# Mutating a nanobody against TsaE

The target is the bacterial tRNA threonylcarbamoyladenosine biosynthesis protein TsaE.

Target sequence: MKLIARSLDDTQLIAKEIASFIIQNQKFLVFYLEGNLGTGKTTLVRKILQNLGWNLPVKSPTFSILEEYNVGNLEIYHADLYRLNNPNDFEMLGFEPNFSKRGVLFIEWPQILRGFDKVTEVSISIQIQNKDRIFEFASEDKEFLSSINRINI

Starting nanobody, numbered sequentially along the chain: QVQLVESGGGSVQAGGSLRLSCAASGSTSDIRSYGWFRQAPGKEREGVAALNKKLGTTYYADSVKGRFTVSLDNAKNTVYLQMNSLKPEDTALYYCAAFVASPIGGGRVRLRIYWGQGTQVTVSA

Structure prediction before any mutation:
């Protein structure tokens, strides 16, 4: 499913709908974020977090590898696999998500860490065409795709 | 608890081919995927190719798509990178990576990355 965002306001509408889906979902969700540097992957995550009620700064995990957020009882992880220079990066950070509980994992540059068992997976690809951002969504979760299909931009 | 040993690096002229190997040993049953990364002098390590062990799906960086092929011999726990039509820009130290997802009880999963020591590929003009 494809959407064209012509402004940051359009990206905000996309983020709002994704946040609404996260709020209503009771499973562990994994979002794979694909696209070149500067396409807006971290901006999308920041806007989703804001719509979930996170009012503090959102750091890019490019240098820290992993950022963690708690919004109420919702555990949120944001990982960037672009610069994997250190052995045991996830172990040193204590990254042990609980896939049997409600939670969210955003993975930027997910090329090598895909196909987790027993979680709901969503792929979001962002490409720049001229000044527009082309969002492509893929999931086996039909409720997610229905949510995205309701976006009017 | 996973060990990776790369081999097959060397020097070739532009347009040539090389096949890299990465033999995995230890607790290999928990490996979810293999990746090939490279690091040129003065540059950051970048992903080149990946193979999901369970799904069999592959990924390639745009700079190598159509020229490089990743494959797995599951019986030997060995992942390969076939590199064709090599360019001087492909000159780098090439690393194998194994991505492990281990259940640790209570629904929790421990994620780890294991790295090889690297094998040098040099492509002359």

Every structure and outcome here comes from computational prediction, with nothing measured in an assay.

## Design 1: G to F at position 107

Problem: Is G to F at position 107, in CDR3, deleterious to predicted binding?

Solution: Yes, it is deleterious. F107 keeps the backbone hydrogen bond to target F99 and adds contact with target S100, but binder G106 and R112 lose polar contacts. The loop may need glycine's flexibility, and the starting design stays.

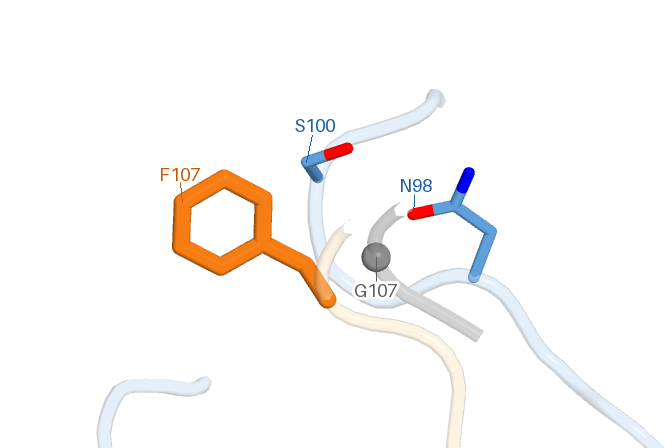
G to F at position 107, with the old residue gray, the new one orange and target N98 and S100 blue. In every panel, a dashed line is a polar contact in that particular model; a bond that most other predictions lack is treated as absent in the text.

## Design 2: F to Y at position 99, R to K at position 108

Problem: Do these CDR3 mutations favour binding or disfavour it?

Solution: They are predicted to disfavour it. Binder Y99 gains target R114 and F116 but leaves L84, while binder K108 loses arginine's hydrogen bond to the target E96 backbone. Either loss could matter, and neither mutation is kept.

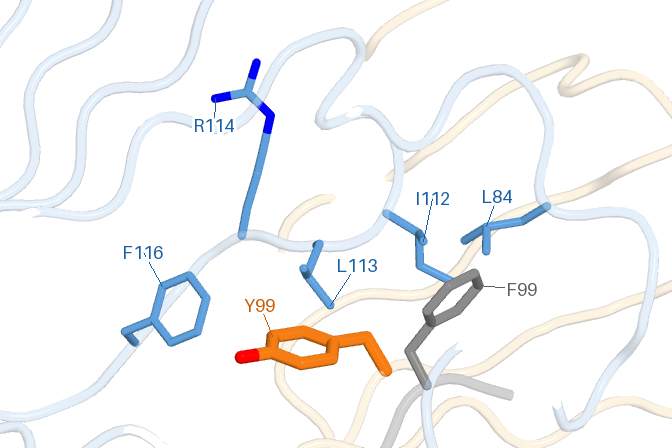
F to Y at position 99, with target L84, I112, L113, R114 and F116.

## Design 3: V to M at position 109, L to I at position 111

Problem: With only these CDR3 mutations, would predicted binding remain the same?

Solution: No, it would increase. Binder M109 keeps valine's contacts with target P97 and F99. Binder I111 trades target F90 for L113 and adds a backbone hydrogen bond to F95, plausibly tightening the backbone pairing. Framework E46 and G47 also gain hydrogen bonds to target Y82. This becomes the best design so far.

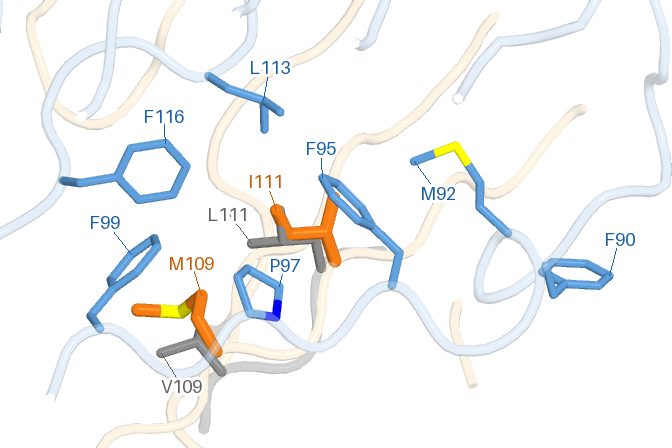
V to M at position 109 and L to I at position 111, with target F90, F95, P97, F99, L113 and F116.

## Design 4: Y to E at position 114

Problem: Is Y to E at position 114, in CDR3, deleterious to modelled binding?

Solution: Yes, strongly, so it is dropped. Neither residue holds steady contact with TsaE, so direct contacts do not explain this. Binder R32 and E46 lose hydrogen bonds elsewhere, suggesting that tyrosine supports the nanobody's shape.

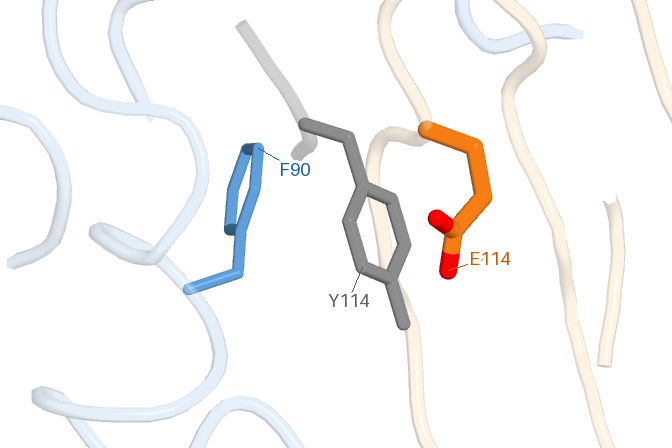
Y to E at position 114, with target F90.

## Design 5: G to S at position 107, I to L at position 111

Problem: Does this CDR3 pair favour or disfavour predicted binding?

Solution: It disfavours it and is discarded. Both backbone hydrogen bonds survive, and binder S107 adds contact with target S100, but binder L111 loses target F116. Reduced hydrophobic packing or the missing glycine could be responsible.

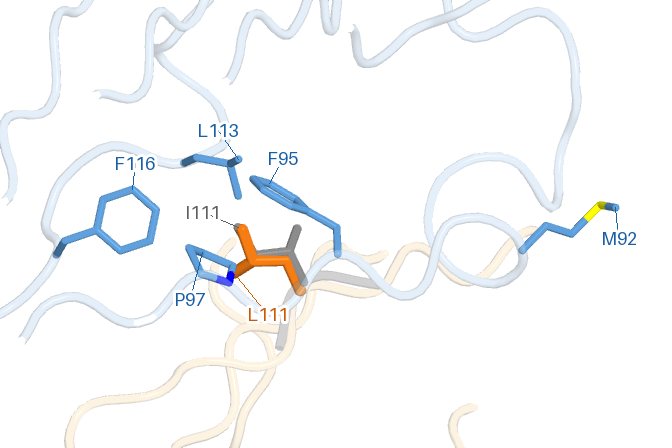
I to L at position 111, with target F95, P97, L113 and F116.

## Design 6: R to K at position 32, I to L at position 111

Problem: If only these mutations separated it from the best design so far, would this design be expected to bind equally well?

Solution: No, predicted binding would decrease. In CDR1, K32 loses the hydrogen bond to the target R114 backbone, while binder L111 exchanges target L113 for P97. A second setback involving leucine hints that isoleucine fits better, though neither design isolates it. Both mutations are dropped.

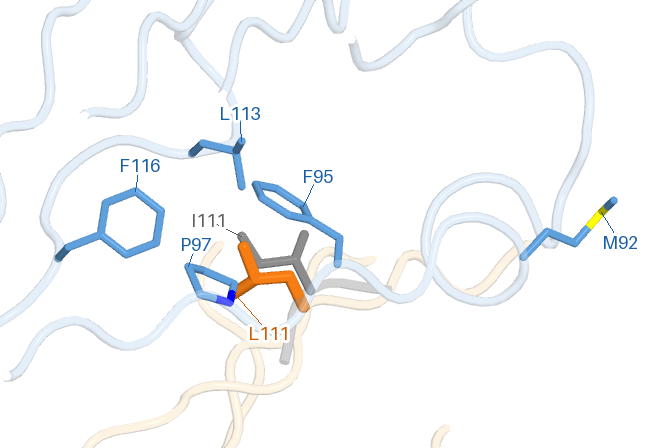
I to L at position 111, with target M92, F95, P97, L113 and F116.

## Design 7: G to V at position 107, R to Q at position 112

Problem: Are these CDR3 mutations deleterious to computed binding?

Solution: Yes, severely, and neither is kept. Binder Q112 loses contact with target E91, whose negative charge probably suits arginine. Binder V107 retains its backbone hydrogen bond, but its branched side chain may restrict the loop.

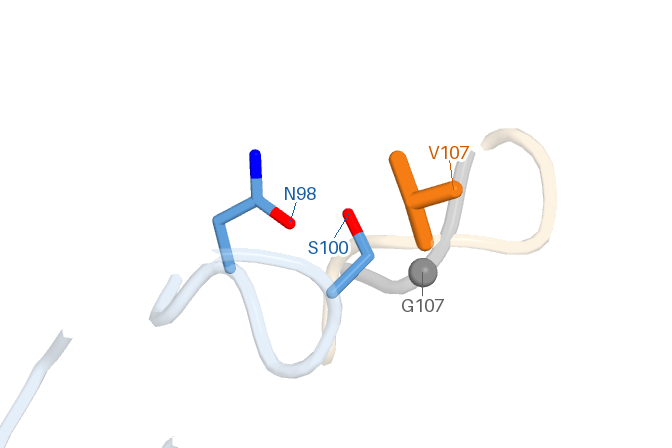
G to V at position 107, with target N98 and S100.

## Design 8: N to P at position 52, R to L at position 108

Problem: Do these mutations in CDR2 and CDR3 favour binding or disfavour it?

Solution: They are predicted to disfavour it greatly. Proline cannot donate the hydrogen bonds that binder N52 makes to the target backbone at Q111 and R114. Binder L108 still rests against target N98 but loses the bond to E96. Both are discarded.

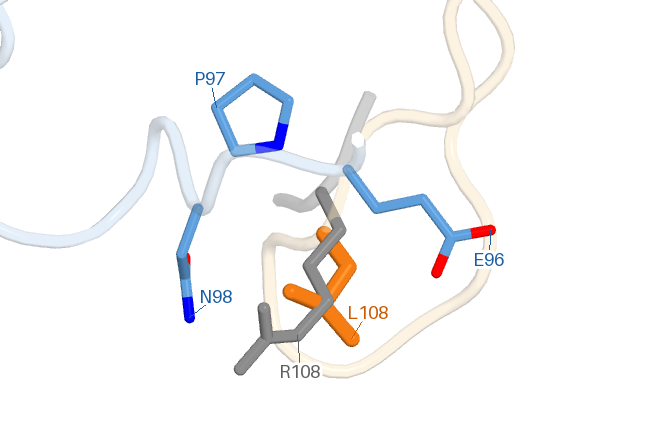
R to L at position 108, with target E96, P97 and N98.

## Design 9: Y to F at position 59, F to W at position 99

Problem: With only these aromatic swaps, would modelled binding remain the same?

Solution: No, it would fall sharply, so neither is kept. In CDR2, F59 loses target W109. Binder W99 reaches target L81, F90 and L113 but leaves L84, as tyrosine does. The larger ring may shift the nanobody, since binder R32 and E46 also lose hydrogen bonds.

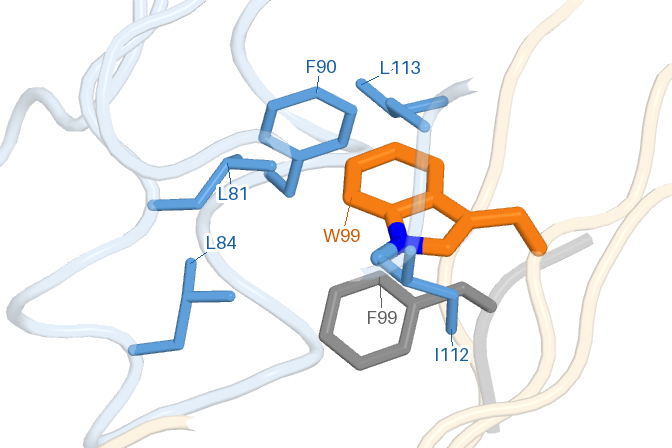
F to W at position 99, with target L81, L84, F90, I112 and L113.

## Design 10: T to F at position 57, R to K at position 112

Problem: Is this pair deleterious to predicted binding?

Solution: Yes, and it is set aside. In CDR2, F57 gains packing against target R114, but binder K112 only grazes target E91. Lysine preserves the charge, so arginine's reach may matter, although the new ring could also be responsible.

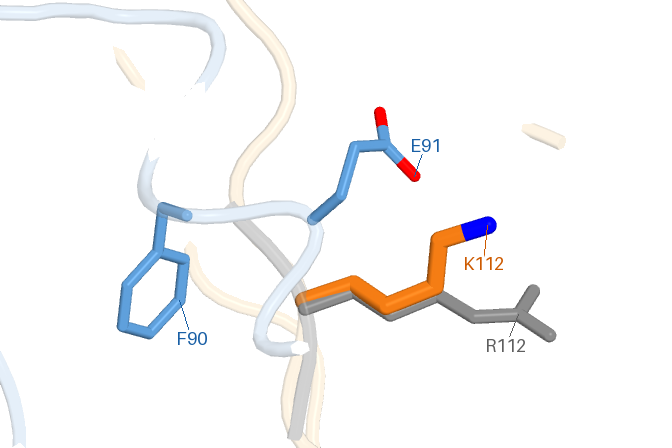
R to K at position 112, with target F90 and E91.

## Design 11: N to D at position 52, R to L at position 108

Problem: Does this combination favour or disfavour computed binding?

Solution: It strongly disfavours it and is dropped. Aspartate resembles asparagine in shape but lacks its hydrogen bond donor, and binder D52 loses the bonds to target Q111 and R114. Binder L108 again loses the bond to target E96, so the two effects remain entangled.

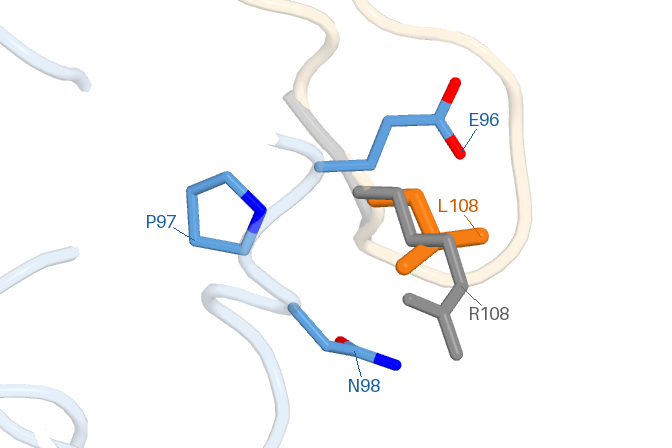
R to L at position 108, with target E96, P97 and N98.

## Design 12: Y to D at position 59

Problem: If Y to D at position 59 were the only difference, would predicted binding remain the same?

Solution: No, it would increase, making this the best design so far. Binder D59 stays against target Q111 and replaces packing on W109 with a hydrogen bond, presumably accepted from the indole NH. The smaller residue may also allow a closer approach, as binder A50 now meets target W109 and binder D62 meets target N36.

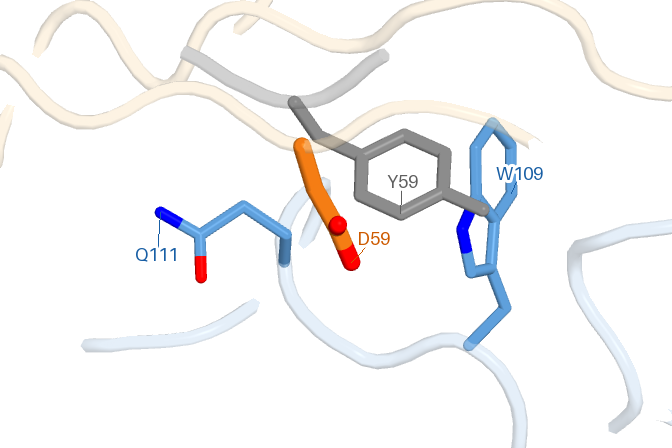
Y to D at position 59, with target W109 and Q111.

## Design 13: T to D at position 58

Problem: Is T to D at position 58, in CDR2, deleterious to binding?

Solution: No, it is predicted to be roughly neutral. Either residue merely brushes target Q111, and new contacts to Q111 from binder A50 and T57 bring no clear benefit. Threonine stays.

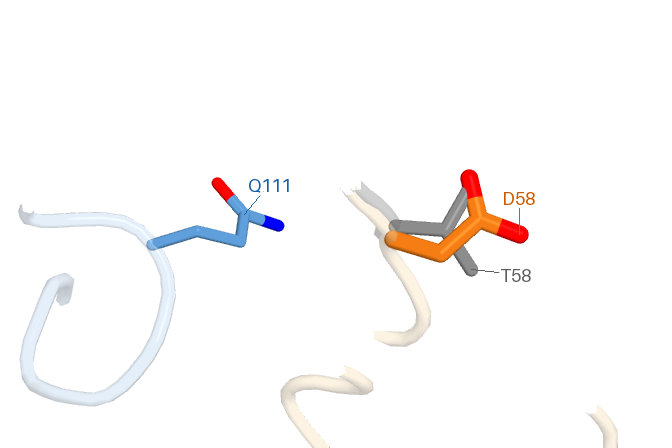
T to D at position 58, with target Q111.

## Design 14: S to G at position 33, A to T at position 101

Problem: Do these mutations in CDR1 and CDR3 favour or disfavour modelled binding?

Solution: They favour it, and both carry forward. Binder G33 gives up serine's hydrogen bond to the target I112 backbone, while binder T101 only skims target L113 and F116. The gain may be indirect: binder N52 now bonds to that backbone, and binder F99 adds target L81 and L113. It comes despite binder D59 losing its bond to target W109.

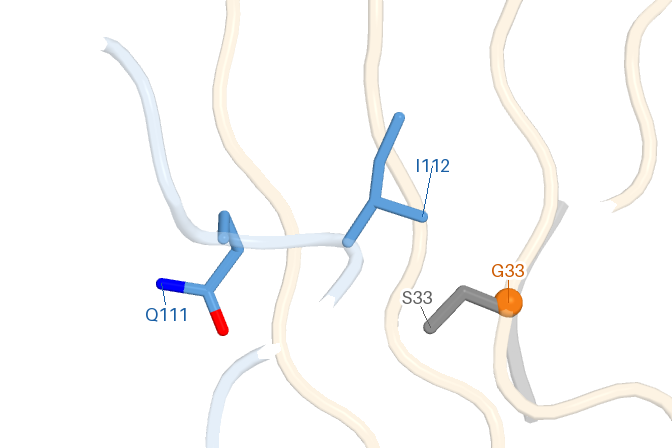
S to G at position 33, with target Q111 and I112.

## Design 15: G to S at position 35, I to L at position 113

Problem: With these mutations alone, would computed binding remain the same?

Solution: No, it would decrease, so both are dropped. In CDR1, S35 hardly contacts target I112, much like glycine. In CDR3, L113 keeps target L84 but loses F90, while binder F37 and A50 lose target W109. Looser hydrophobic packing is a plausible cause.

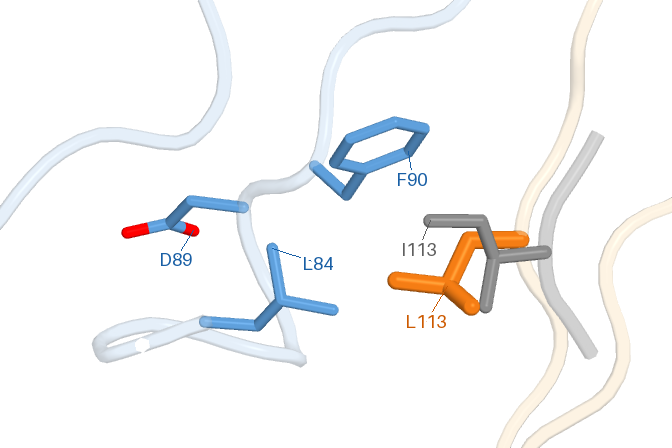
I to L at position 113, with target L84, D89 and F90.

## Design 16: R to M at position 32, Y to N at position 34

Problem: Are these CDR1 mutations deleterious to predicted binding?

Solution: No, they are about neutral, and are not adopted. Binder M32 loses hydrogen bonds to the target L113 and R114 backbones but lies against L113, G115 and F116, which may compensate. Binder position 34 remains peripheral.

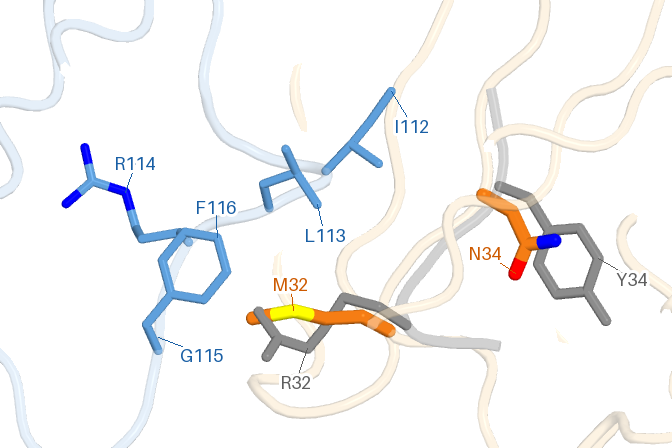
R to M at position 32 and Y to N at position 34, with target I112 through F116.

## The final design

Design 14 is the best overall and is predicted to bind far better than the start, with a confidently modelled interface. It carries S to G at position 33, Y to D at position 59, A to T at position 101, V to M at position 109 and L to I at position 111.

Final sequence: QVQLVESGGGSVQAGGSLRLSCAASGSTSDIRGYGWFRQAPGKEREGVAALNKKLGTTDYADSVKGRFTVSLDNAKNTVYLQMNSLKPEDTALYYCAAFVTSPIGGGRMRIRIYWGQGTQVTVSA

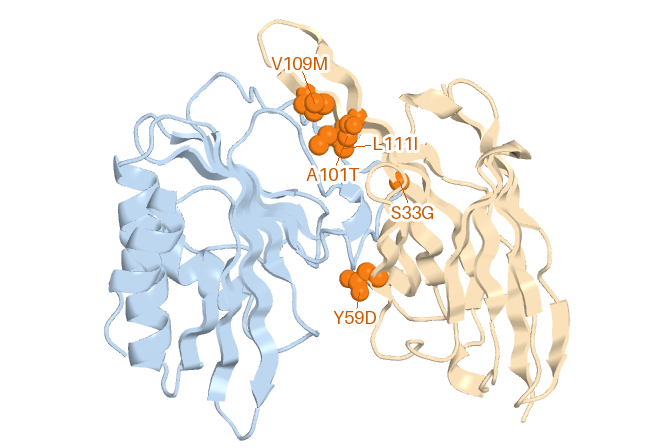
The final complex, with TsaE pale blue, the nanobody pale orange and side chains that differ from the start as orange spheres.

## What TsaE wants from a binder

The predictions favour a CDR3 whose backbone, at positions 106 to 109, pairs with target P97 to S100. Hydrophobic binder F99, M109, I111 and I113 cover a patch including target L84, F90, F95, F99 and F116, while binder R108 and R110 engage target E96.

Outside CDR3, they favour a hydrogen bond donor at binder position 52 and aspartate over tyrosine at 59, with framework residues contacting target Y82, L84 and W109. Binder G33 and T101 are favoured together, and position 32 appears to accept arginine or methionine.

The predictions argue against replacing binder Y114 with glutamate or adding a side chain at 107. Designs also fare worse with larger rings at 99, leucine at 111 or 113, or replacements for binder N52, R108 or R112, although that evidence comes from paired mutations.